# Fitting a minibinder to a Shewanella YagK/YfjJ protein

The surface this binder covers is mostly helical, a patch of aromatic and aliphatic side chains bordered by charged ones. It belongs to a YagK/YfjJ domain-containing protein from Shewanella, and the binder is a 64-residue, three-helix miniprotein.

Target sequence: MAKNFIDQFFNMLSHYKRVHVIRFDLHQRDYNPDNSRMTKFIRRLKKRLIAKYKLIRIGYCWVREQDTAAAQHYHYVLFLDQRVVNYPHKVLSIIAEVWQQMAGFSYTPKHCYYNVTRDDYLTMLKVVYRISYFAKVKGKGNRPPQTKDYSTSRIRYKS

Starting binder: VDEEELRELMIRWVELIMEGPEENQKEIIELLEKIAKMMGKPDPKLPKELLEEIKEHFKKPEEE

Computed backbone of the complex, before any changes:
Amino acid sequence: MAKNFIDQFFNMLSHYKRVHVIRFDLHQRDYNPDNSRMTKFIRRLKKRLIAKYKLIRIGYCWVREQDTAAAQHYHYVLFLDQRVVNYPHKVLSIIAEVWQQMAGFSYTPKHCYYNVTRDDYLTMLKVVYRISYFAKVKGKGNRPPQTKDYSTSRIRYKS
Amino acid sequence: VDEEELRELMIRWVELIMEGPEENQKEIIELLEKIAKMMGKPDPKLPKELLEEIKEHFKKPEEE
Repeated sequence: MAKNFIDQFFNMLSHYKRVHVIRFDLHQRDYNPDNSRMTKFIRRLKKRLIAKYKLIRIGYCWVREQDTAAAQHYHYVLFLDQRVVNYPHKVLSIIAEVWQQMAGFSYTPKHCYYNVTRDDYLTMLKVVYRISYFAKVKGKGNRPPQTKDYSTSRIRYKS
Repeated sequence: VDEEELRELMIRWVELIMEGPEENQKEIIELLEKIAKMMGKPDPKLPKELLEEIKEHFKKPEEE
């Protein structure tokens, strides 16, 4: 899990010298045993972001926080071309709109973004630590057997 | 910079932190120093300062 998240971050850096990283949470009112709503959410979000920003690649990772049968929530990270998106506010508004239209609510944690360049190893390490911490806090064994804990984009390393 | 080596060092660094930042403090600092030198930006204070931020994070309630 953590390795897959780190791979998506580095693969985005292979395409872009500067990457904008956005951290947010998605909450929902009702429990769902599967994660099919995340497939719909990311498809709708990508459509909106591509239309607004003309993005070529959108990197993402999410992990489900597993509670009892109560409603789950999702920890999310986006990786975007910083030359196009260098500040998170409009993207976070779009995220909130898309998820609210799906009867959810979003939450923006403290320190919700990073601007990372390839030569800025300190910010890289902070991002790598932050996304690995999400992997550590994933489900504690109360999820249904078929439920996947996480997903990522499939950005390939630039060859 | 060898991007493959850098990636592997950062993965190892994460693994050590996930195992326990207190128990693995020496190796964590050594890896940070190696990464900084590899990037051409050695700063003897910087790896130690980052480790203290990580330790504080583990003492606090889970934050998002």

Every structure and change in binding described here is predicted, and none is measured. Each candidate is built on the running best and compared with it.

## His57 to Phe, Glu64 to Gln

Problem: The binder's His57 grazes target Tyr129, while its Glu64 forms a salt bridge with target Arg23 but lies near the like-charged Asp25. What do these substitutions do?

Solution: The candidate ranks about level and is set aside. Phe57 brushes target His111. Gln64 meets Phe134 and makes backbone hydrogen bonds with Arg23 and Arg130. Losing both an attraction and a repulsion may even out.

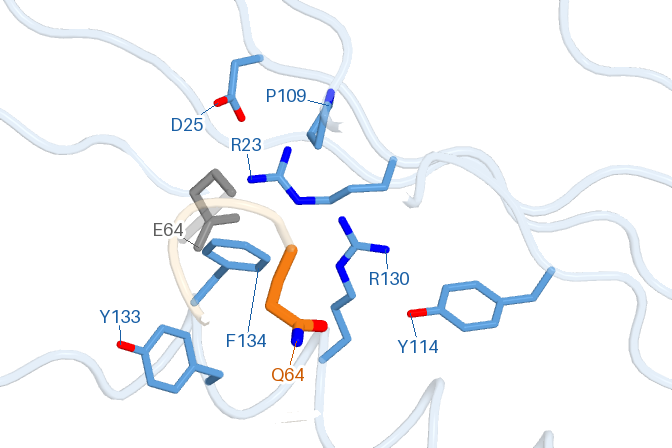
Glu64 to Gln near target Arg23, Asp25 and Arg130, with the old side chain gray, the new one orange and target residues blue. Dashes in these pictures mark polar contacts in a single prediction; the text counts only contacts that most of the models share.

## Met10 to Gln, Ile35 to Val

Problem: Binder Met10 nestles against target Phe10, Met124 and Leu125, and binder Ile35 against Tyr121. How does this pair fare?

Solution: It ranks far lower, with no reliable placement on the target. A polar amide probably suits Met10's greasy site poorly, though the shorter Val35 may contribute.

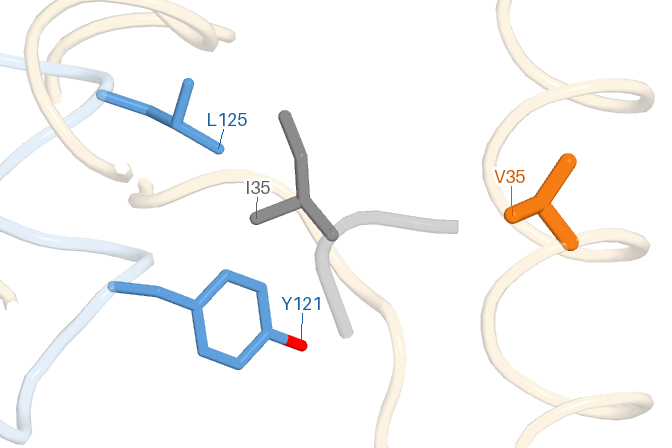
Ile35 to Val near target Tyr121 and Leu125, overlaid on the earlier pose.

## Met10 to Lys, Trp13 to Phe, Leu50 to Ala

Problem: All three binder residues touch target Leu125, and Trp13 also reaches Tyr129. What happens when they change together?

Solution: The candidate is far less likely to bind, by the model, and its pose is uncertain. Burying a charge at position 10 is a plausible cost, but the substitutions cannot be separated.

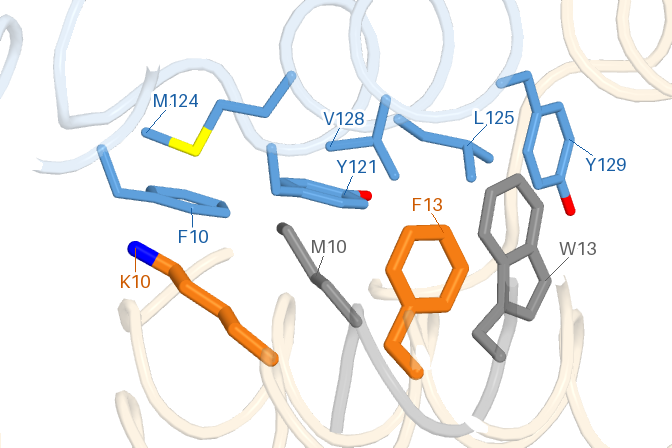
Met10 to Lys and Trp13 to Phe near target Phe10, Leu125 and Tyr129.

## Arg7 to Ala, Ala36 to Val

Problem: Binder Arg7 pairs with target Asp7, hydrogen-bonds to Asn11 and leans on Phe10. Binder Ala36 touches Tyr121. How do alanine and valine compare?

Solution: They come out behind in the prediction, without a dependable pose. Alanine cannot make arginine's polar contacts, and branched valine may fit awkwardly in the helix.

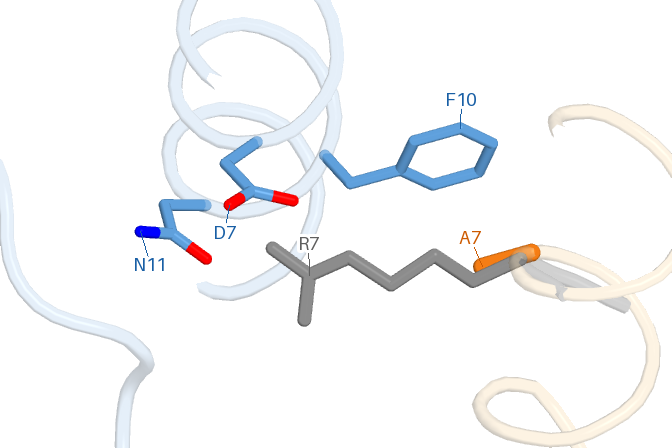
Arg7 to Ala near target Asp7, Phe10 and Asn11, overlaid on the earlier pose.

## Ala36 to Leu, His57 to Phe

Problem: Binder Ala36 rests on target Tyr121, and binder His57 skims Tyr129. What does more hydrophobic bulk do?

Solution: The pair is computed to be unfavorable, and the binding geometry is unclear. Phe57 appeared earlier in a neutral candidate, so suspicion falls on Leu36.

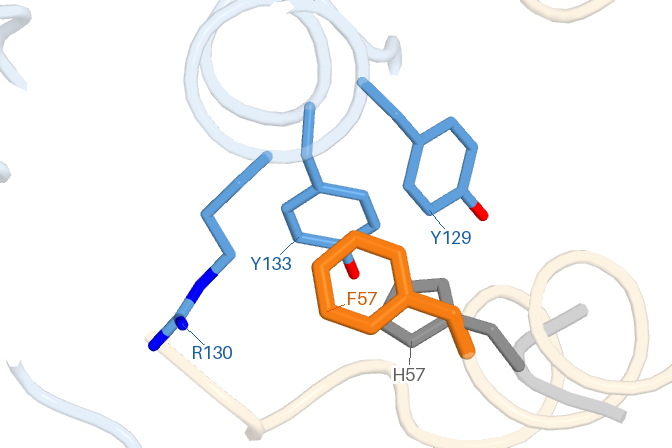
His57 to Phe near target Tyr129, Arg130 and Tyr133.

## Ala36 to Leu

Problem: What happens if only the binder's Ala36, beside target Tyr121, is replaced?

Solution: This candidate also ranks lower and lacks a trustworthy pose. Leucine is enough to cause a drop, perhaps because its forked end fits poorly against the ring.

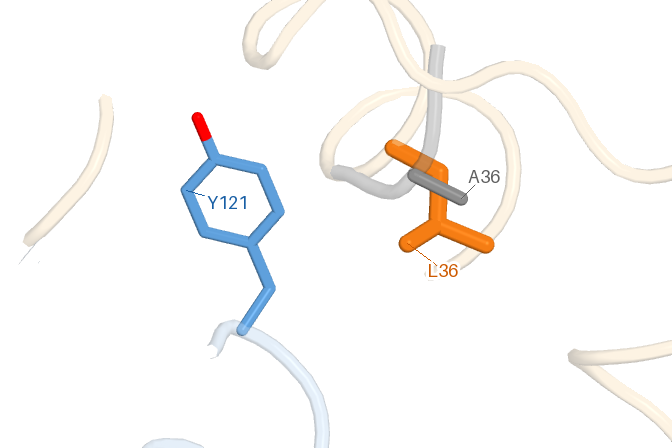
Ala36 to Leu beside target Tyr121.

## Ile11 to Met, His57 to Tyr

Problem: Binder Ile11 lies against target Lys3 and Ile6, and binder His57 has only a glancing contact with Tyr129. Do these substitutions matter?

Solution: The prediction hardly moves, and neither is kept. Met11 retains the same partners and Tyr57 just reaches target Lys126, suggesting that both positions have some latitude.

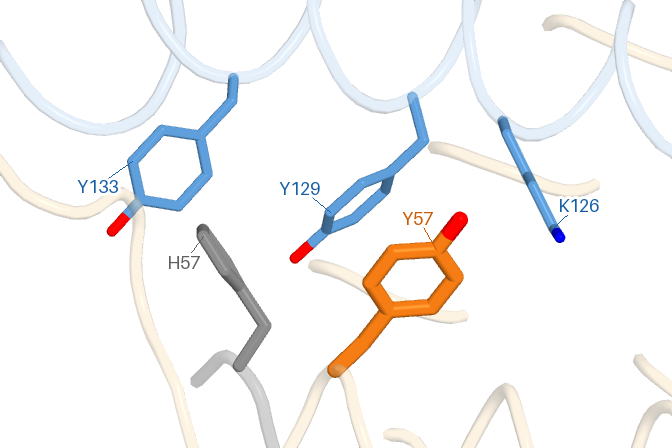
His57 to Tyr near target Lys126, Tyr129 and Tyr133.

## Arg7 to Ala, Leu32 to Phe, Leu46 to Lys

Problem: Binder Arg7 bonds with target Asp7 and Asn11, binder Leu32 grazes Leu125, and binder Leu46 touches Leu122. What is the combined effect?

Solution: The candidate is less likely to bind, by the model. Phe32 settles against target Tyr121, Leu122 and Leu125, but Ala7 loses the polar contacts and Lys46 finds no steady partner. Hydrogen bonds from binder Glu3 to Tyr157 and binder Lys41 to Asp119's backbone also vanish. These losses seem to outweigh the added packing.

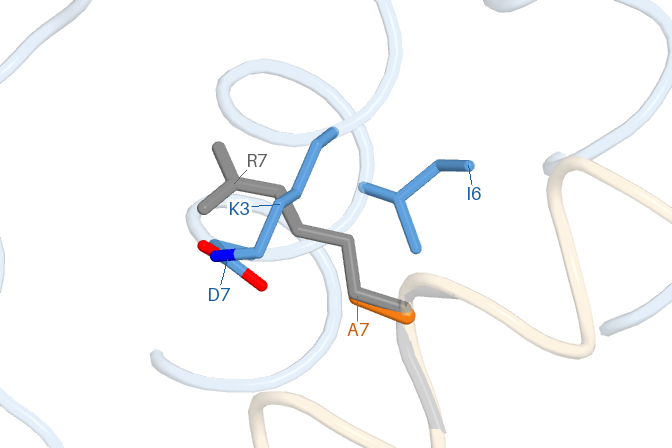
Arg7 to Ala near target Lys3, Ile6 and Asp7, with the old binder overlaid on the new pose.

## Met10 to Tyr, Leu32 to Val, Ala36 to Ile

Problem: Binder Met10 sits among target Phe10, Met124 and Leu125, binder Leu32 skims Leu125, and binder Ala36 meets Tyr121. How does reshaping all three turn out?

Solution: The candidate falls far behind in the prediction and has no convincing pose. Rigid tyrosine may not fit where flexible methionine does, although either other substitution could share the blame.

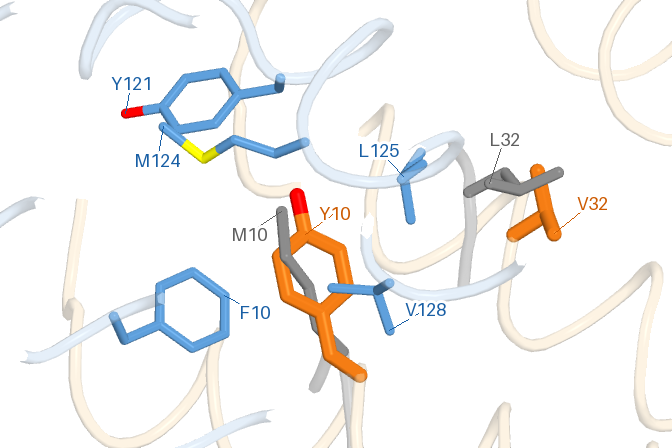
Met10 to Tyr and Leu32 to Val near target Phe10, Tyr121, Met124 and Leu125.

## Arg7 to Leu, Leu50 to Asp

Problem: Binder Arg7 forms a salt bridge with target Asp7, and binder Leu50 presses against Leu125. What follows from removing one charge and adding another?

Solution: The result is computed to be unfavorable, with the pose unresolved. Leucine cannot form the salt bridge, and aspartate likely makes a poor neighbor for hydrophobic Leu125.

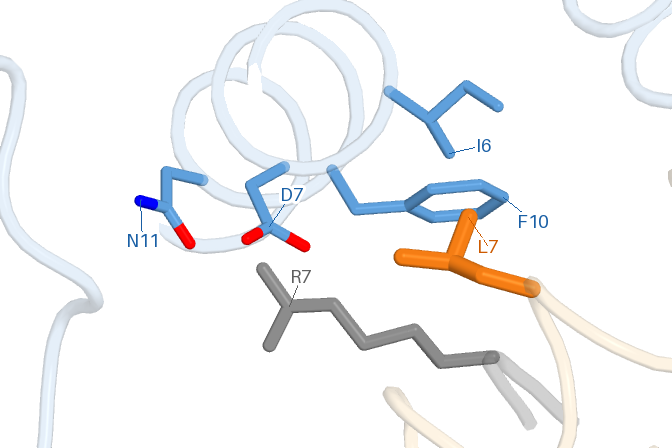
Arg7 to Leu near target Asp7, Phe10 and Asn11.

## Leu32 to Trp

Problem: Binder Leu32 only just reaches target Leu125. What does the largest side chain do here?

Solution: It ranks lower, and the model cannot place the binder confidently. The indole may be too bulky, disturbing either the interface or the binder's own packing.

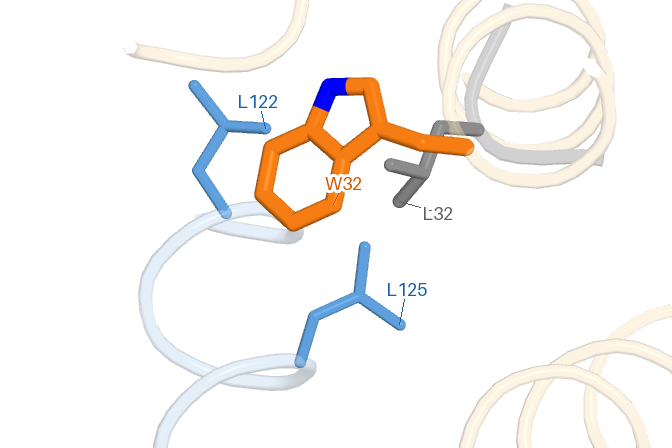
Leu32 to Trp near target Leu122 and Leu125.

## Glu64 to Leu

Problem: The binder's terminal Glu64 pairs with target Arg23, touches His75, makes a backbone hydrogen bond with Arg130 and sits near Asp25. How does a nonpolar residue compare?

Solution: It is far more likely to bind, by the model, and becomes the running best. Leu64 lies against target Arg130 and Tyr133. The earlier Gln64 candidate also removed the charge and stayed level, so nonpolar packing may matter beyond relief from Asp25.

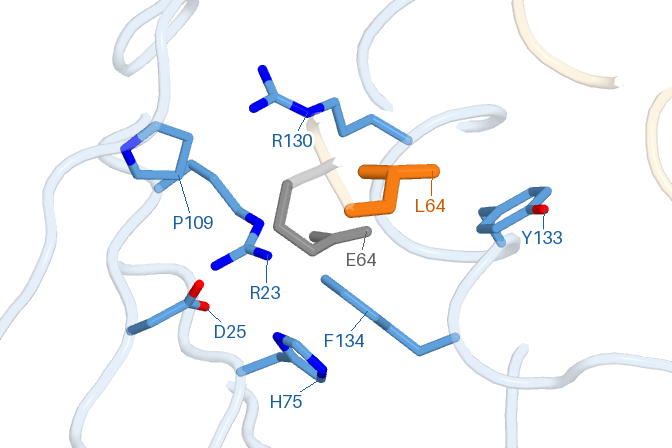
Glu64 to Leu near target Arg23, Asp25, Arg130 and Tyr133.

## Val14 to Gly, Met39 to Phe

Problem: In the Leu64 design, binder Val14 touches target Val128, Tyr129 and Ser132, and binder Met39 touches Asp119 and Tyr121. What comes of shrinking one and making the other aromatic?

Solution: The candidate ranks higher, and both substitutions carry forward. Phe39 extends its reach to target Met124, while Gly14 makes little contact. Binder Trp13 gains a hydrogen bond to Leu125's backbone, though binder Lys41 loses its bond to Asp119. The helix may be seating differently, but neither substitution can be credited alone.

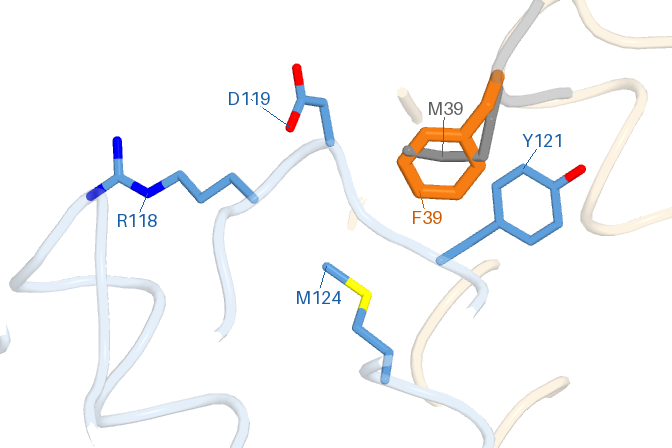
Met39 to Phe near target Asp119, Tyr121 and Met124.

## Pro61 to Phe

Problem: Binder Pro61 rests on target Tyr133. Does an aromatic ring change the picture?

Solution: The candidate ranks about the same, so the running best stands. Phe61 lies against target Lys110 and His111 instead, while binder Met18 gains Ala2 and loses Tyr129 and Tyr133. It looks like an even trade.

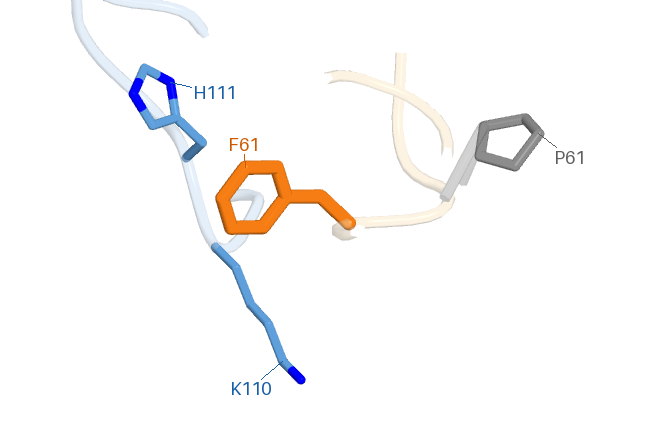
Pro61 to Phe near target Lys110 and His111, with the old binder overlaid on the new pose.

## Trp13 to Phe, Ala36 to Gln, Pro61 to Phe

Problem: Binder Trp13 covers target Leu125, Val128 and Tyr129 and hydrogen-bonds to Leu125's backbone. Binder Ala36 touches Tyr121, and binder Pro61 touches Tyr133. How does this combination fare?

Solution: It comes out ahead in the prediction, and all three join the running best. Phe13 keeps the packing without the hydrogen bond, Gln36 stays on target Tyr121, and Phe61 meets Lys110 and His111. Binder Ile17 gains Ser132 and Tyr133. Phe61 alone was neutral, so the gain probably involves the other substitutions. Unbranched near the backbone and polar at its tip, glutamine may fit where leucine did not.

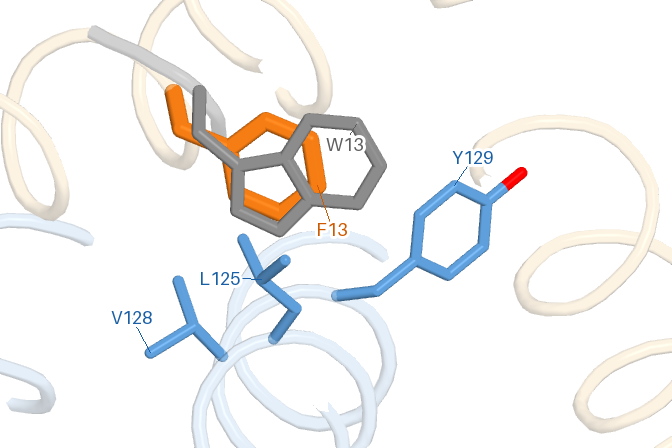
Trp13 to Phe near target Leu125, Val128 and Tyr129.

## Leu32 to Ala, Leu64 to Ile

Problem: Binder Leu32 now sits firmly on target Leu125, while binder Leu64 has no steady target contact. What do these substitutions bring?

Solution: They are computed to be unfavorable and are dropped. Ala32 only grazes target Leu125, and Ile64 only grazes Tyr133. Binder Ile35, Glu53 and Phe58 also lose contacts. Trimming Leu32 may loosen the packing, though Ile64 could contribute.

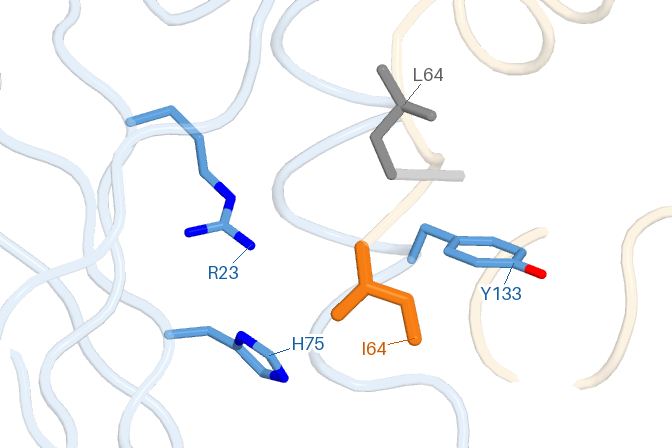
Leu64 to Ile near target Arg23, His75 and Tyr133, with the old binder overlaid on the new pose.

## The resulting design

The best design carries Phe13, Gly14, Gln36, Phe39, Phe61 and Leu64. It ranks far higher than the start, with a confidently predicted interface.

Final binder: VDEEELRELMIRFGELIMEGPEENQKEIIELLEKIQKMFGKPDPKLPKELLEEIKEHFKKFEEL

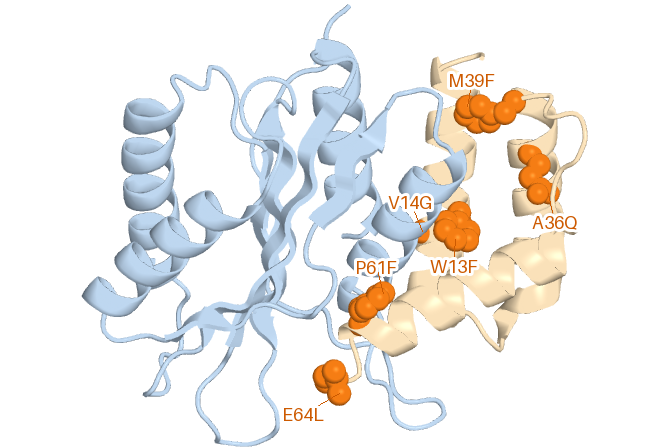
The final complex, with the target pale blue, the binder pale orange and side chains that differ from the start as orange spheres.

## What this target wants

The predictions favor hydrophobic cover along the target helix from Tyr121 to Tyr133. Binder Met10 supplies a flexible nonpolar chain, and every candidate replacing it ranks far lower, though always with other substitutions. Binder Phe13, Ile17, Leu32, Leu50, Ile54 and Phe58 cover target Leu125, Tyr129 and Tyr133, while binder Ile35, Gln36 and Phe39 surround Tyr121.

Around that core, the modelled interface uses complementary charges: binder Arg7 with target Asp7, Glu53 with Lys126, and Glu62 with Arg23 and Arg130. Leucine is favored over glutamate at binder position 64, although its lack of steady contacts in the final design leaves the reason uncertain.

The predictions argue most directly against leucine at binder position 36 and tryptophan at 32. Combined substitutions also caution against removing Arg7, shrinking Leu32, or placing charges at 10, 46 and 50.